# Side-chain replacements in a minibinder against a HigA-family antidote protein

A binder at this site had to accommodate a surface on which acidic side chains lay beside nonpolar ones and exposed loop backbone. The target was a HigA-family addiction module antidote protein from the Terrabacteria group, and the binder was a helical miniprotein of 84 residues. All structures and binding effects were computed, and none was tested experimentally.

Target sequence: MATSVPIRPGIAVPPGETLAEELEARGLTQRALALRIGKSSRVVNAICRGERAINADTALALESALDGLSAEFWLRLQSDYDLTVARLRARTGKAVS

Starting binder: DDDEDEEELRRIFVKLQYILYYAREKNRRWRVKLARKLLRRLRRIIRRMRRANPQDPRVRRFEREYPEYIEELEAIIREIERAQ

Modelled complex:
């Protein structure tokens, strides 16, 4: 049975924040991850800062580089983030920012 | 600052849900380390909010609604530790 705790916290959490936490826990630098997934350090940094989305190709590369986290995991985080942003904008009736 | 604490609390909660429930079946060791770090931060934030206002409705809501969830997270951590 899935968790009973709601995933609607009133804020949008980019999947890059979770990626940054995973890198810290594993002792991997952004540069090391960039080498593993064949991306520049700039691209990895943008993802971690929430400025760049995780697409399917990146999700597959992360799956290969970060044992134990599937591409589906990363894509679900991205999808939930995108949906949360859209819902928050609809509720406020204004662009935030 | 109480508003910043509540926002950080929600961020930690979202991260814990994803890390523990969606990825727990594979390679667990650094998941436990990360989950423990996040749980310590969560407890620290709750303690800080309670100290600032013992009657904080946000703290009361968390303590009322999530004890089962917190117990489940801790049980998952213990299960992973035993499997090692």
């Amino acid at each position: 049975m899935a968790t009973s705790v709601p995933i609607r916290p009133g804020i949008a959490v980019p999947p890059g924040e979770t990626l940054a936490e995973e890198l810290e826990a594993r002792g991997l630098t952004q540069r090391a991850l960039a080498l593993r997934i064949g991306k520049s350090s700039r691209v990895v940094n943008a993802i971690c800062r929430g400025e760049r989305a995780i697409n399917a190709d990146t999700a597959l590369a992360l799956e290969s580089a970060l044992d134990g986290l599937s591409a589906e995991f990363w894509l679900r985080l991205q999808s939930d983030y995108d949906l949360t942003v859209a819902r928050l904008r609809a509720r406020t009736g204004k662009a935030v920012s | 600052d109480d508003d910043e604490d509540e926002e950080e609390l929600r961020r930690i909660f979202v991260k814990l849900q994803y890390i523990l429930y969606y990825a727990r079946e594979k390679n667990r060791r650094w998941r436990v380390k990360l989950a423990r770090k996040l749980l310590r931060r969560l407890r620290r934030i709750i303690r800080r909010m309670r100290r600032a206002n013992p009657q904080d409705p946000r703290v009361r809501r968390f303590e009322r609604e999530y004890p089962e969830y917190i117990e489940e997270l801790e049980a998952i951590i213990r299960e992973i530790e035993r499997a090692q």

Each mutant was made from the baseline, the best design up to that point, and compared with it. Replacements always refer to the binder.

## F13T/K15R

In the binder's first helix, Phe13 had no persistent target contact, while Lys15 formed salt bridges with target Glu17 and Glu21. By the model's reckoning, the mutant was a weaker binder and was dropped. No reliable complex emerged, so the loss could not be traced to either replacement.

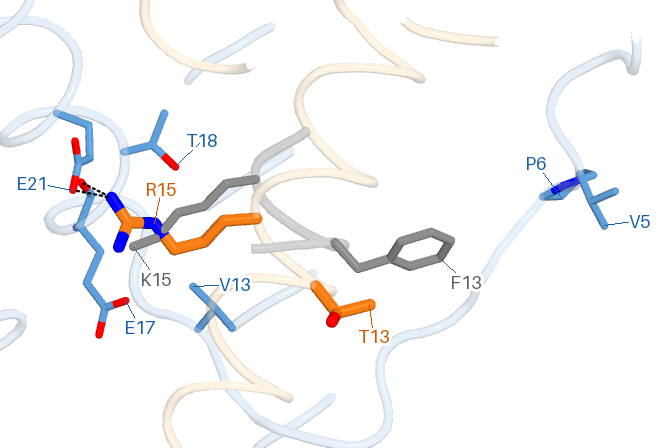
F13T/K15R near target Val13, Glu17 and Glu21, with old side chains in gray, new ones in orange and target residues in blue. Each close-up shows one of several predicted models, with close polar atoms joined by dashes; a bond that most other predictions lack is treated as absent in the text.

## Y69A

Binder Tyr69, in the fourth helix, rested against target Val5. Modelled in complex, the mutant seemed no different as a binder, and the baseline stood. Alanine lost the contact, suggesting that it had contributed little.

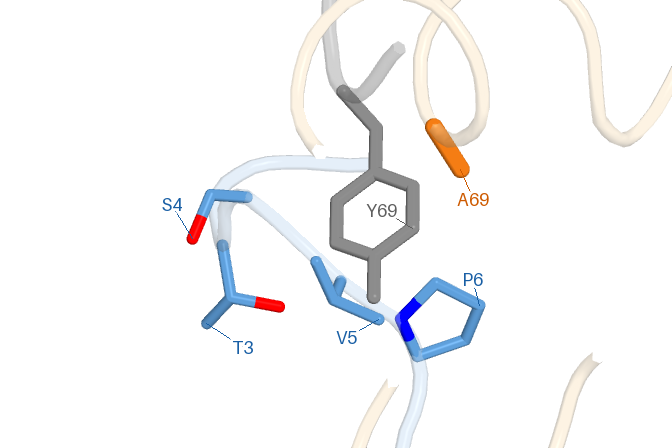
Y69A near target Ser4, Val5 and Pro6.

## R10K/R36L

Binder Arg10, in the first helix, hydrogen-bonded to the backbone of target Pro9 and touched Ile11; second-helix Arg36 had no lasting contact. The resulting binder was predicted to be looser and was set aside. Its placement was too uncertain to explain why.

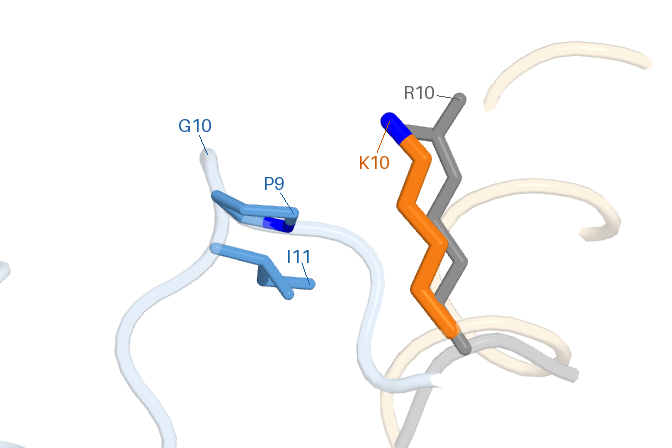
R10K near target Pro9, Gly10 and Ile11.

## W30V/R31L

In the binder's second helix, Trp30 lay against target Arg26. Binder Arg31 paired with target Glu22, hydrogen-bonded to the Gly68 backbone and touched Leu69, but also sat near the like charge of Arg26. The computed consequence was a large gain, and the mutant became the baseline.

The binder shifted, bringing Val30 against target Gly68 and Leu69, and Leu31 against Leu69 and Phe73. Binder Tyr18, Tyr21 and Tyr22 gained contacts with target Pro9, Ile7 and Leu77, respectively, although Tyr18 lost its hydrogen bond to Asp80. Compact nonpolar side chains probably suited this hydrophobic patch and relieved charge repulsion, but neither replacement was tested alone.

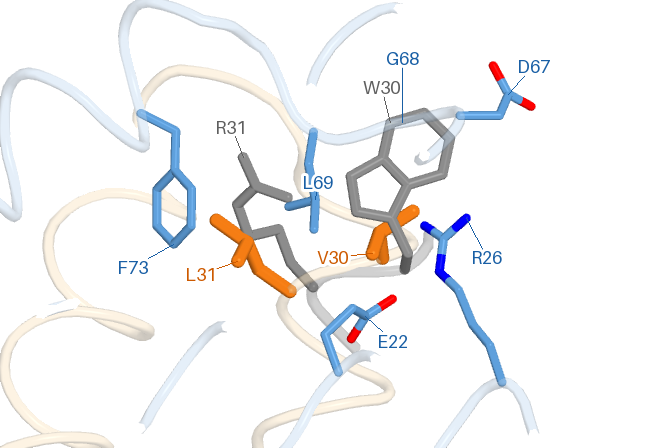
W30V/R31L near target Arg26, Gly68, Leu69 and Phe73, with the old binder superimposed on the new pose.

## Q17N/K37R

Binder Gln17, in the first helix, touched target Ile7; second-helix Lys37 bridged to Glu21 and Glu24 and touched Ala25. The replacements yielded a far looser predicted binder and were discarded. Asn17 only grazed target Val5, Arg37 switched its salt bridge to Glu22, and binder Tyr18 and Tyr21 each lost a nonpolar contact. Either the shorter amide or the redirected charge may have unsettled the interface.

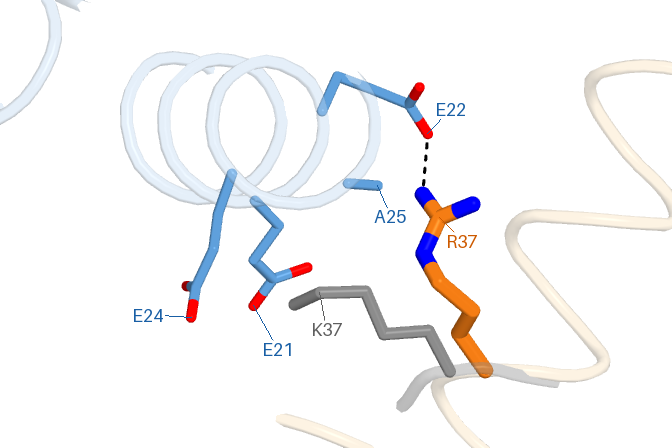
K37R near target Glu21, Glu22, Glu24 and Ala25.

## E7L/Y18M

In the binder's first helix, Glu7 had no regular partner, whereas Tyr18 spanned target Ile7, Pro9, Leu77 and Asp80. The prediction placed the mutant far below the baseline, which was retained. Binder Leu7 reached target Ile11, but Met18 kept only Leu77 and Asp80. A broad ring plausibly joined the target's N-terminal loop and helical surface better than a flexible chain, although E7L could also have contributed.

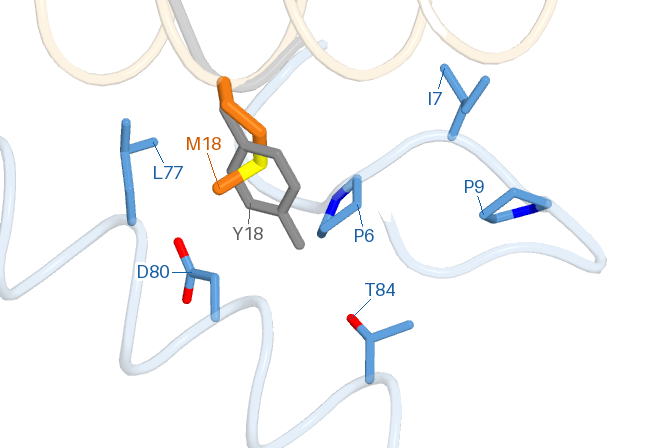
Y18M near target Ile7, Pro9, Leu77 and Asp80.

## K15I/R41K

Binder Lys15 touched target Val13 and bridged to Glu17 and Glu21, while second-helix Arg41 bridged to Glu21 and Glu24. The model rated this mutant a stronger binder, and it became the baseline. Ile15 lay against target Val13, Glu17 and Thr18, Lys41 preserved both salt bridges, and binder Ile19 gained contact with target Phe73. Nonpolar packing at position 15 may have outweighed the lost ion pairs, though the two replacements were not separated.

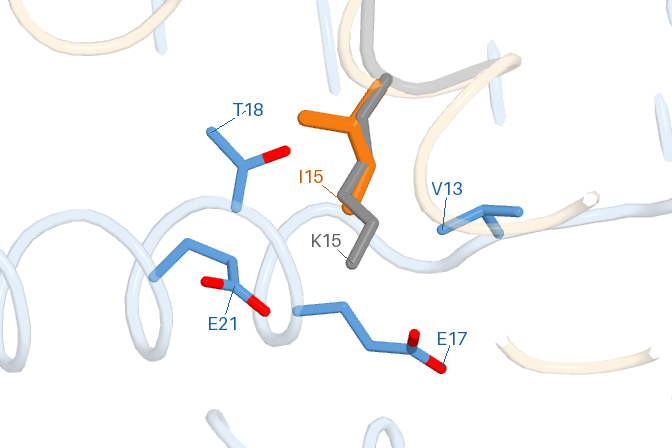
K15I near target Val13, Glu17, Thr18 and Glu21.

## E72Y

Binder Glu72, in the fourth helix, touched target Met1. In the modelled complex the mutant appeared to bind more strongly, and it was carried forward. Tyr72 had no persistent target contact, and binder Tyr21 lost target Ile7, so the contacts did not explain the gain.

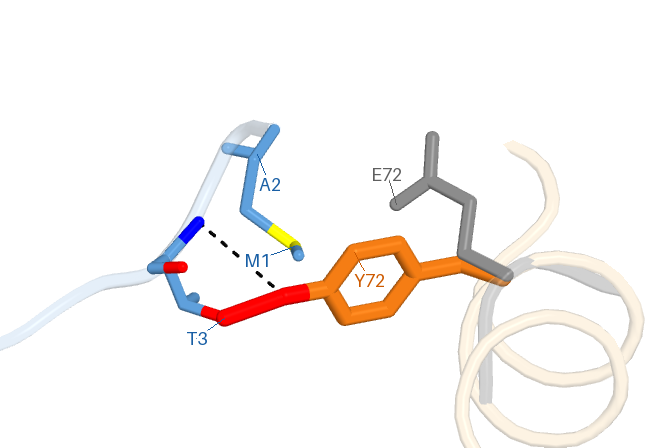
E72Y near target Met1, Ala2 and Thr3.

## Y22K/K26L

Binder Tyr22, in the first helix, lay against target Phe73, Arg76 and Leu77 and hydrogen-bonded to Asp80. Lys26, in the following loop, touched target Ser70. The resulting binder was predicted to be far looser and was dropped. No dependable pose was found. Lysine at position 22 would have removed an aromatic surface and put positive charge near target Arg76, a possible cause.

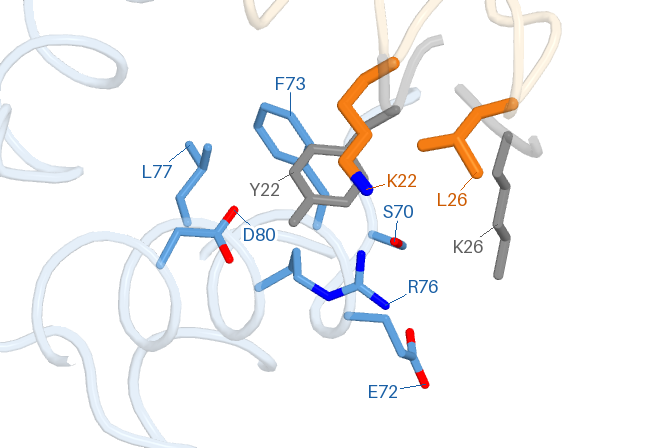
Y22K/K26L near target Ser70, Phe73, Arg76, Leu77 and Asp80.

## K26L

Binder Lys26, which touched target Ser70, was next replaced alone. The computed effect on binding was negligible, and the baseline stood. Leu26 contacted target Glu72 and Phe73 instead. This tolerance pointed to Y22K as the main cause of the preceding loss.

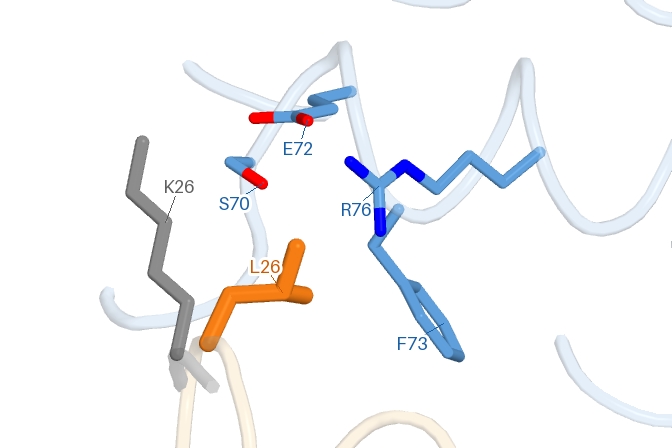
K26L near target Ser70, Glu72 and Phe73.

## Q84A

Gln84, at the binder's C-terminus, made no sustained target contact. Its replacement yielded an equivalent predicted binder and was not retained. Alanine made none either, consistent with a position outside the interface.

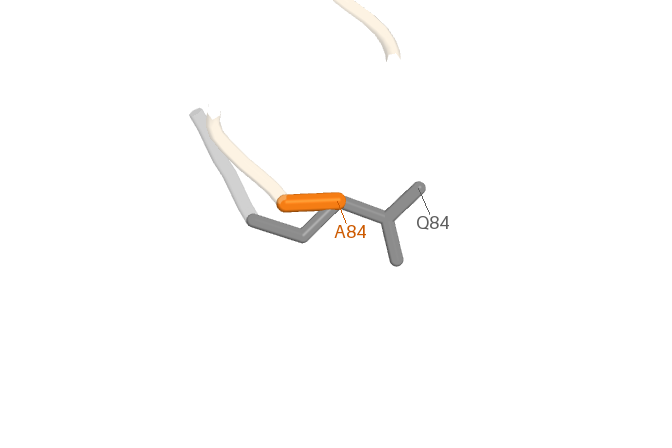
Q84A, with no target residue close enough to be drawn.

## N27P/L34M

Binder loop residue Asn27 touched target Gly68 and Leu69 and hydrogen-bonded to both the backbone and side chain of Ser70. Second-helix Leu34 rested on target Glu21. The mutant was placed far below the baseline in predicted binding and was discarded. Met34 added contact with target Glu22, but Pro27 kept none of the loop contacts. Proline cannot donate hydrogen bonds, which probably mattered, although L34M may have shared the cost.

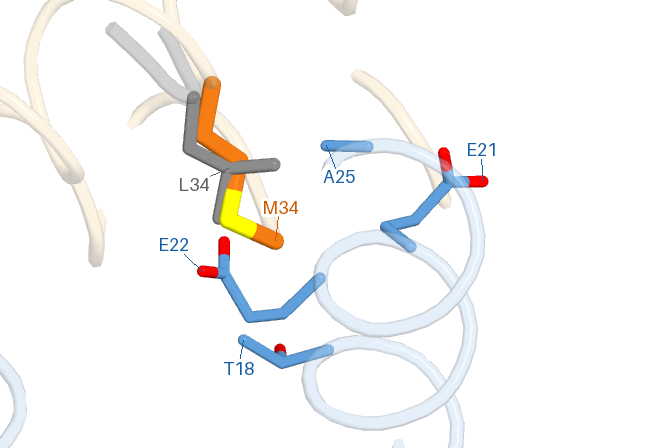
L34M, from N27P/L34M, near target Glu21, Glu22 and Ala25.

## L34M/Y69A

Binder Leu34 touched target Glu21, while binder Tyr69 no longer had a stable partner. By the model's estimate this mutant bound more weakly, and the baseline stood. Met34 moved to target Glu22, Ala69 remained out of contact, and binder Lys37 lost its packing against target Glu24. Because Y69A had been neutral on an earlier baseline, methionine was the likelier cause.

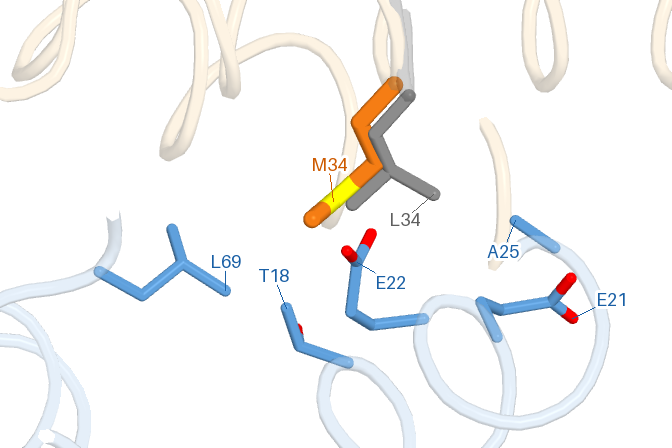
L34M, from L34M/Y69A, near target Glu21, Glu22 and Leu69.

## R11I

Binder Arg11, in the first helix, touched target Val13 and formed a salt bridge with Glu17. The modelled mutant seemed a far weaker binder and was dropped. Ile11 touched both residues but could not form the ion pair. The pose shifted, and binder Val14, Ile15 and Tyr18 each lost a nonpolar contact, suggesting that the bridge had helped position the helix.

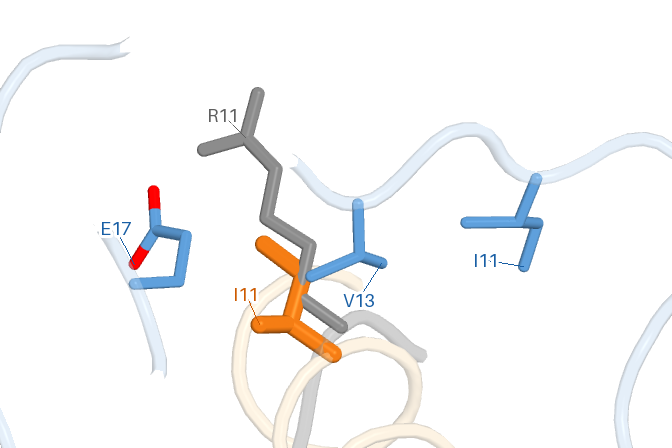
R11I near target Ile11, Val13 and Glu17.

## N27Q

Binder Asn27, which engaged the target loop from Gly68 to Ser70, was lengthened by one methylene. The resulting binder was expected to be far looser and was not kept. Gln27 held no lasting contact, and binder Ile19 lost target Phe73. Since the amide was conserved, the loop apparently required asparagine's particular reach.

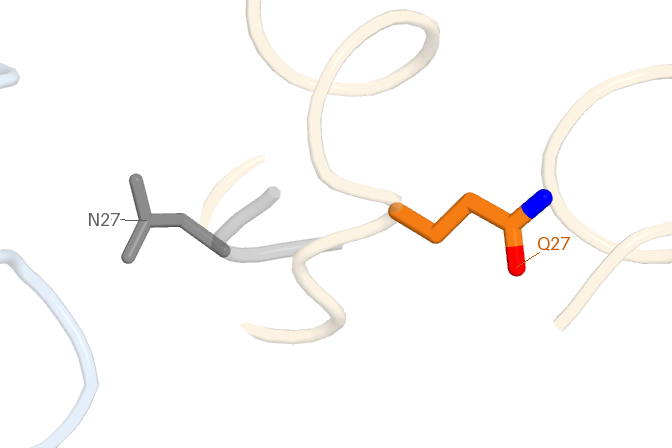
N27Q, with the old binder superimposed on the new pose and no target residue close enough to be drawn.

## R11K

Binder Arg11, beside target Val13 and paired with Glu17, was changed to lysine. The computed consequence was essentially no difference, and arginine stayed. Lys11 preserved both interactions. Together with R11I, this suggested that a long, positively charged side chain mattered more than the guanidinium group itself.

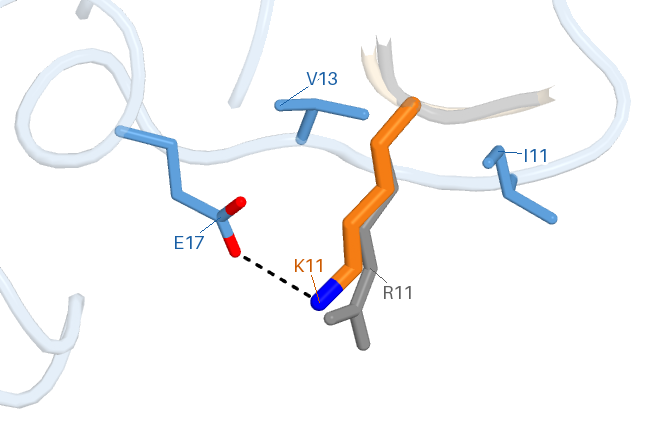
R11K near target Ile11, Val13 and Glu17.

## E7D/L34M

Binder Glu7 had no consistent target contact, and Leu34 lay against target Glu21. The pair yielded a far looser predicted binder and was discarded. Asp7 also lacked a partner, while Met34 again moved to target Glu22, and binder Lys37 lost its bridge to Glu21. All mutants containing L34M fared worse, implicating methionine, although it was never tested alone and aspartate could have weakened the first helix.

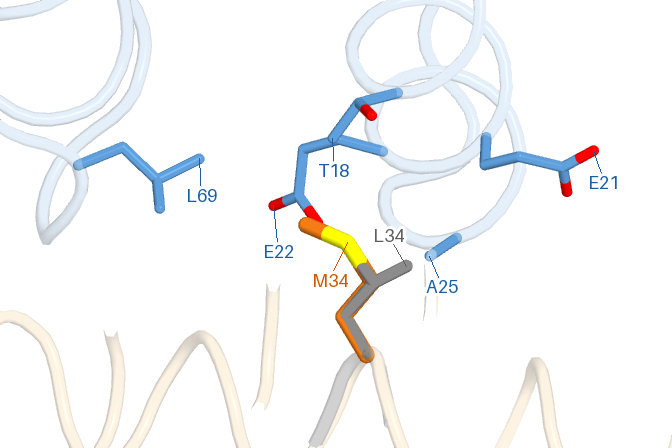
L34M, from E7D/L34M, near target Glu21, Glu22 and Leu69.

## I15V/V30I

Binder Ile15 contacted target Val13, Glu17 and Thr18, and Val30 contacted Gly68 and Leu69. The prediction put this mutant below the baseline, which was retained. Val15 reached only target Thr18, whereas Ile30 kept the same partners. Reduced coverage at position 15 was a plausible cause, but crowding at position 30 could not be excluded.

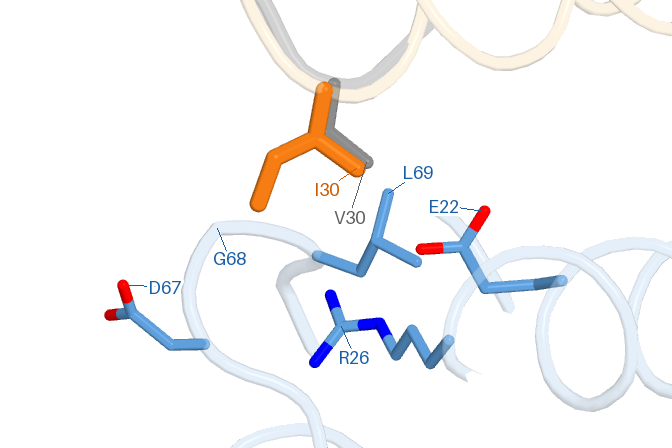
V30I near target Arg26, Gly68 and Leu69.

## Best design and preferences of the site

The best design carried K15I/W30V/R31L/R41K/E72Y. It was predicted to bind far better than the starting design, with a confidently modelled interface.

Final binder: DDDEDEEELRRIFVILQYILYYAREKNRRVLVKLARKLLRKLRRIIRRMRRANPQDPRVRRFEREYPEYIEYLEAIIREIERAQ

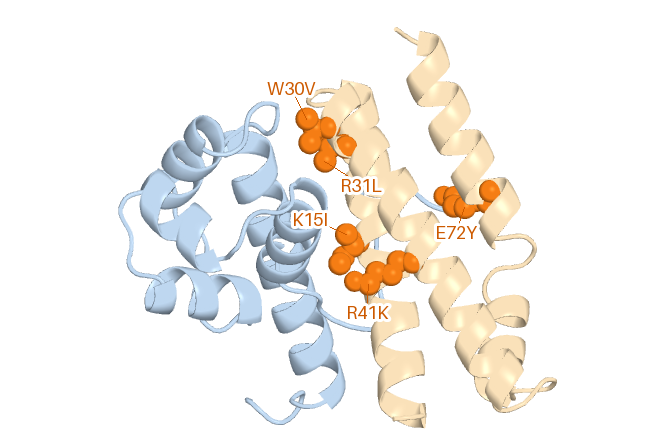
The final complex, with the target in pale blue, the binder in pale orange and side chains that differ from the start as orange spheres.

The predictions favored a hydrophobic contact surface flanked by specific polar interactions. Binder Val30 and Leu31 covered target Gly68, Leu69 and Phe73, while Val14 and Ile15 met the region around Val13. Binder Tyr18 and Tyr22 supplied aromatic surfaces against target Leu77 and its neighbors, with Tyr22 also hydrogen-bonding to Asp80. Most of these preferences were inferred from paired replacements.

Single replacements supported a positive charge at binder position 11, opposite target Glu17, and asparagine at position 27, beside target Ser70. Binder Lys37 and Lys41 complemented target Glu21 and Glu24. Positions 26, 69 and 84 tolerated the changes tried, and the predicted benefit of Tyr72 remained unexplained.

The models disfavored removing the charge at position 11 or lengthening Asn27. Less directly, they argued against losing Tyr18 or Tyr22, placing methionine at position 34, and restoring the bulky Trp30 and charged Arg31 together.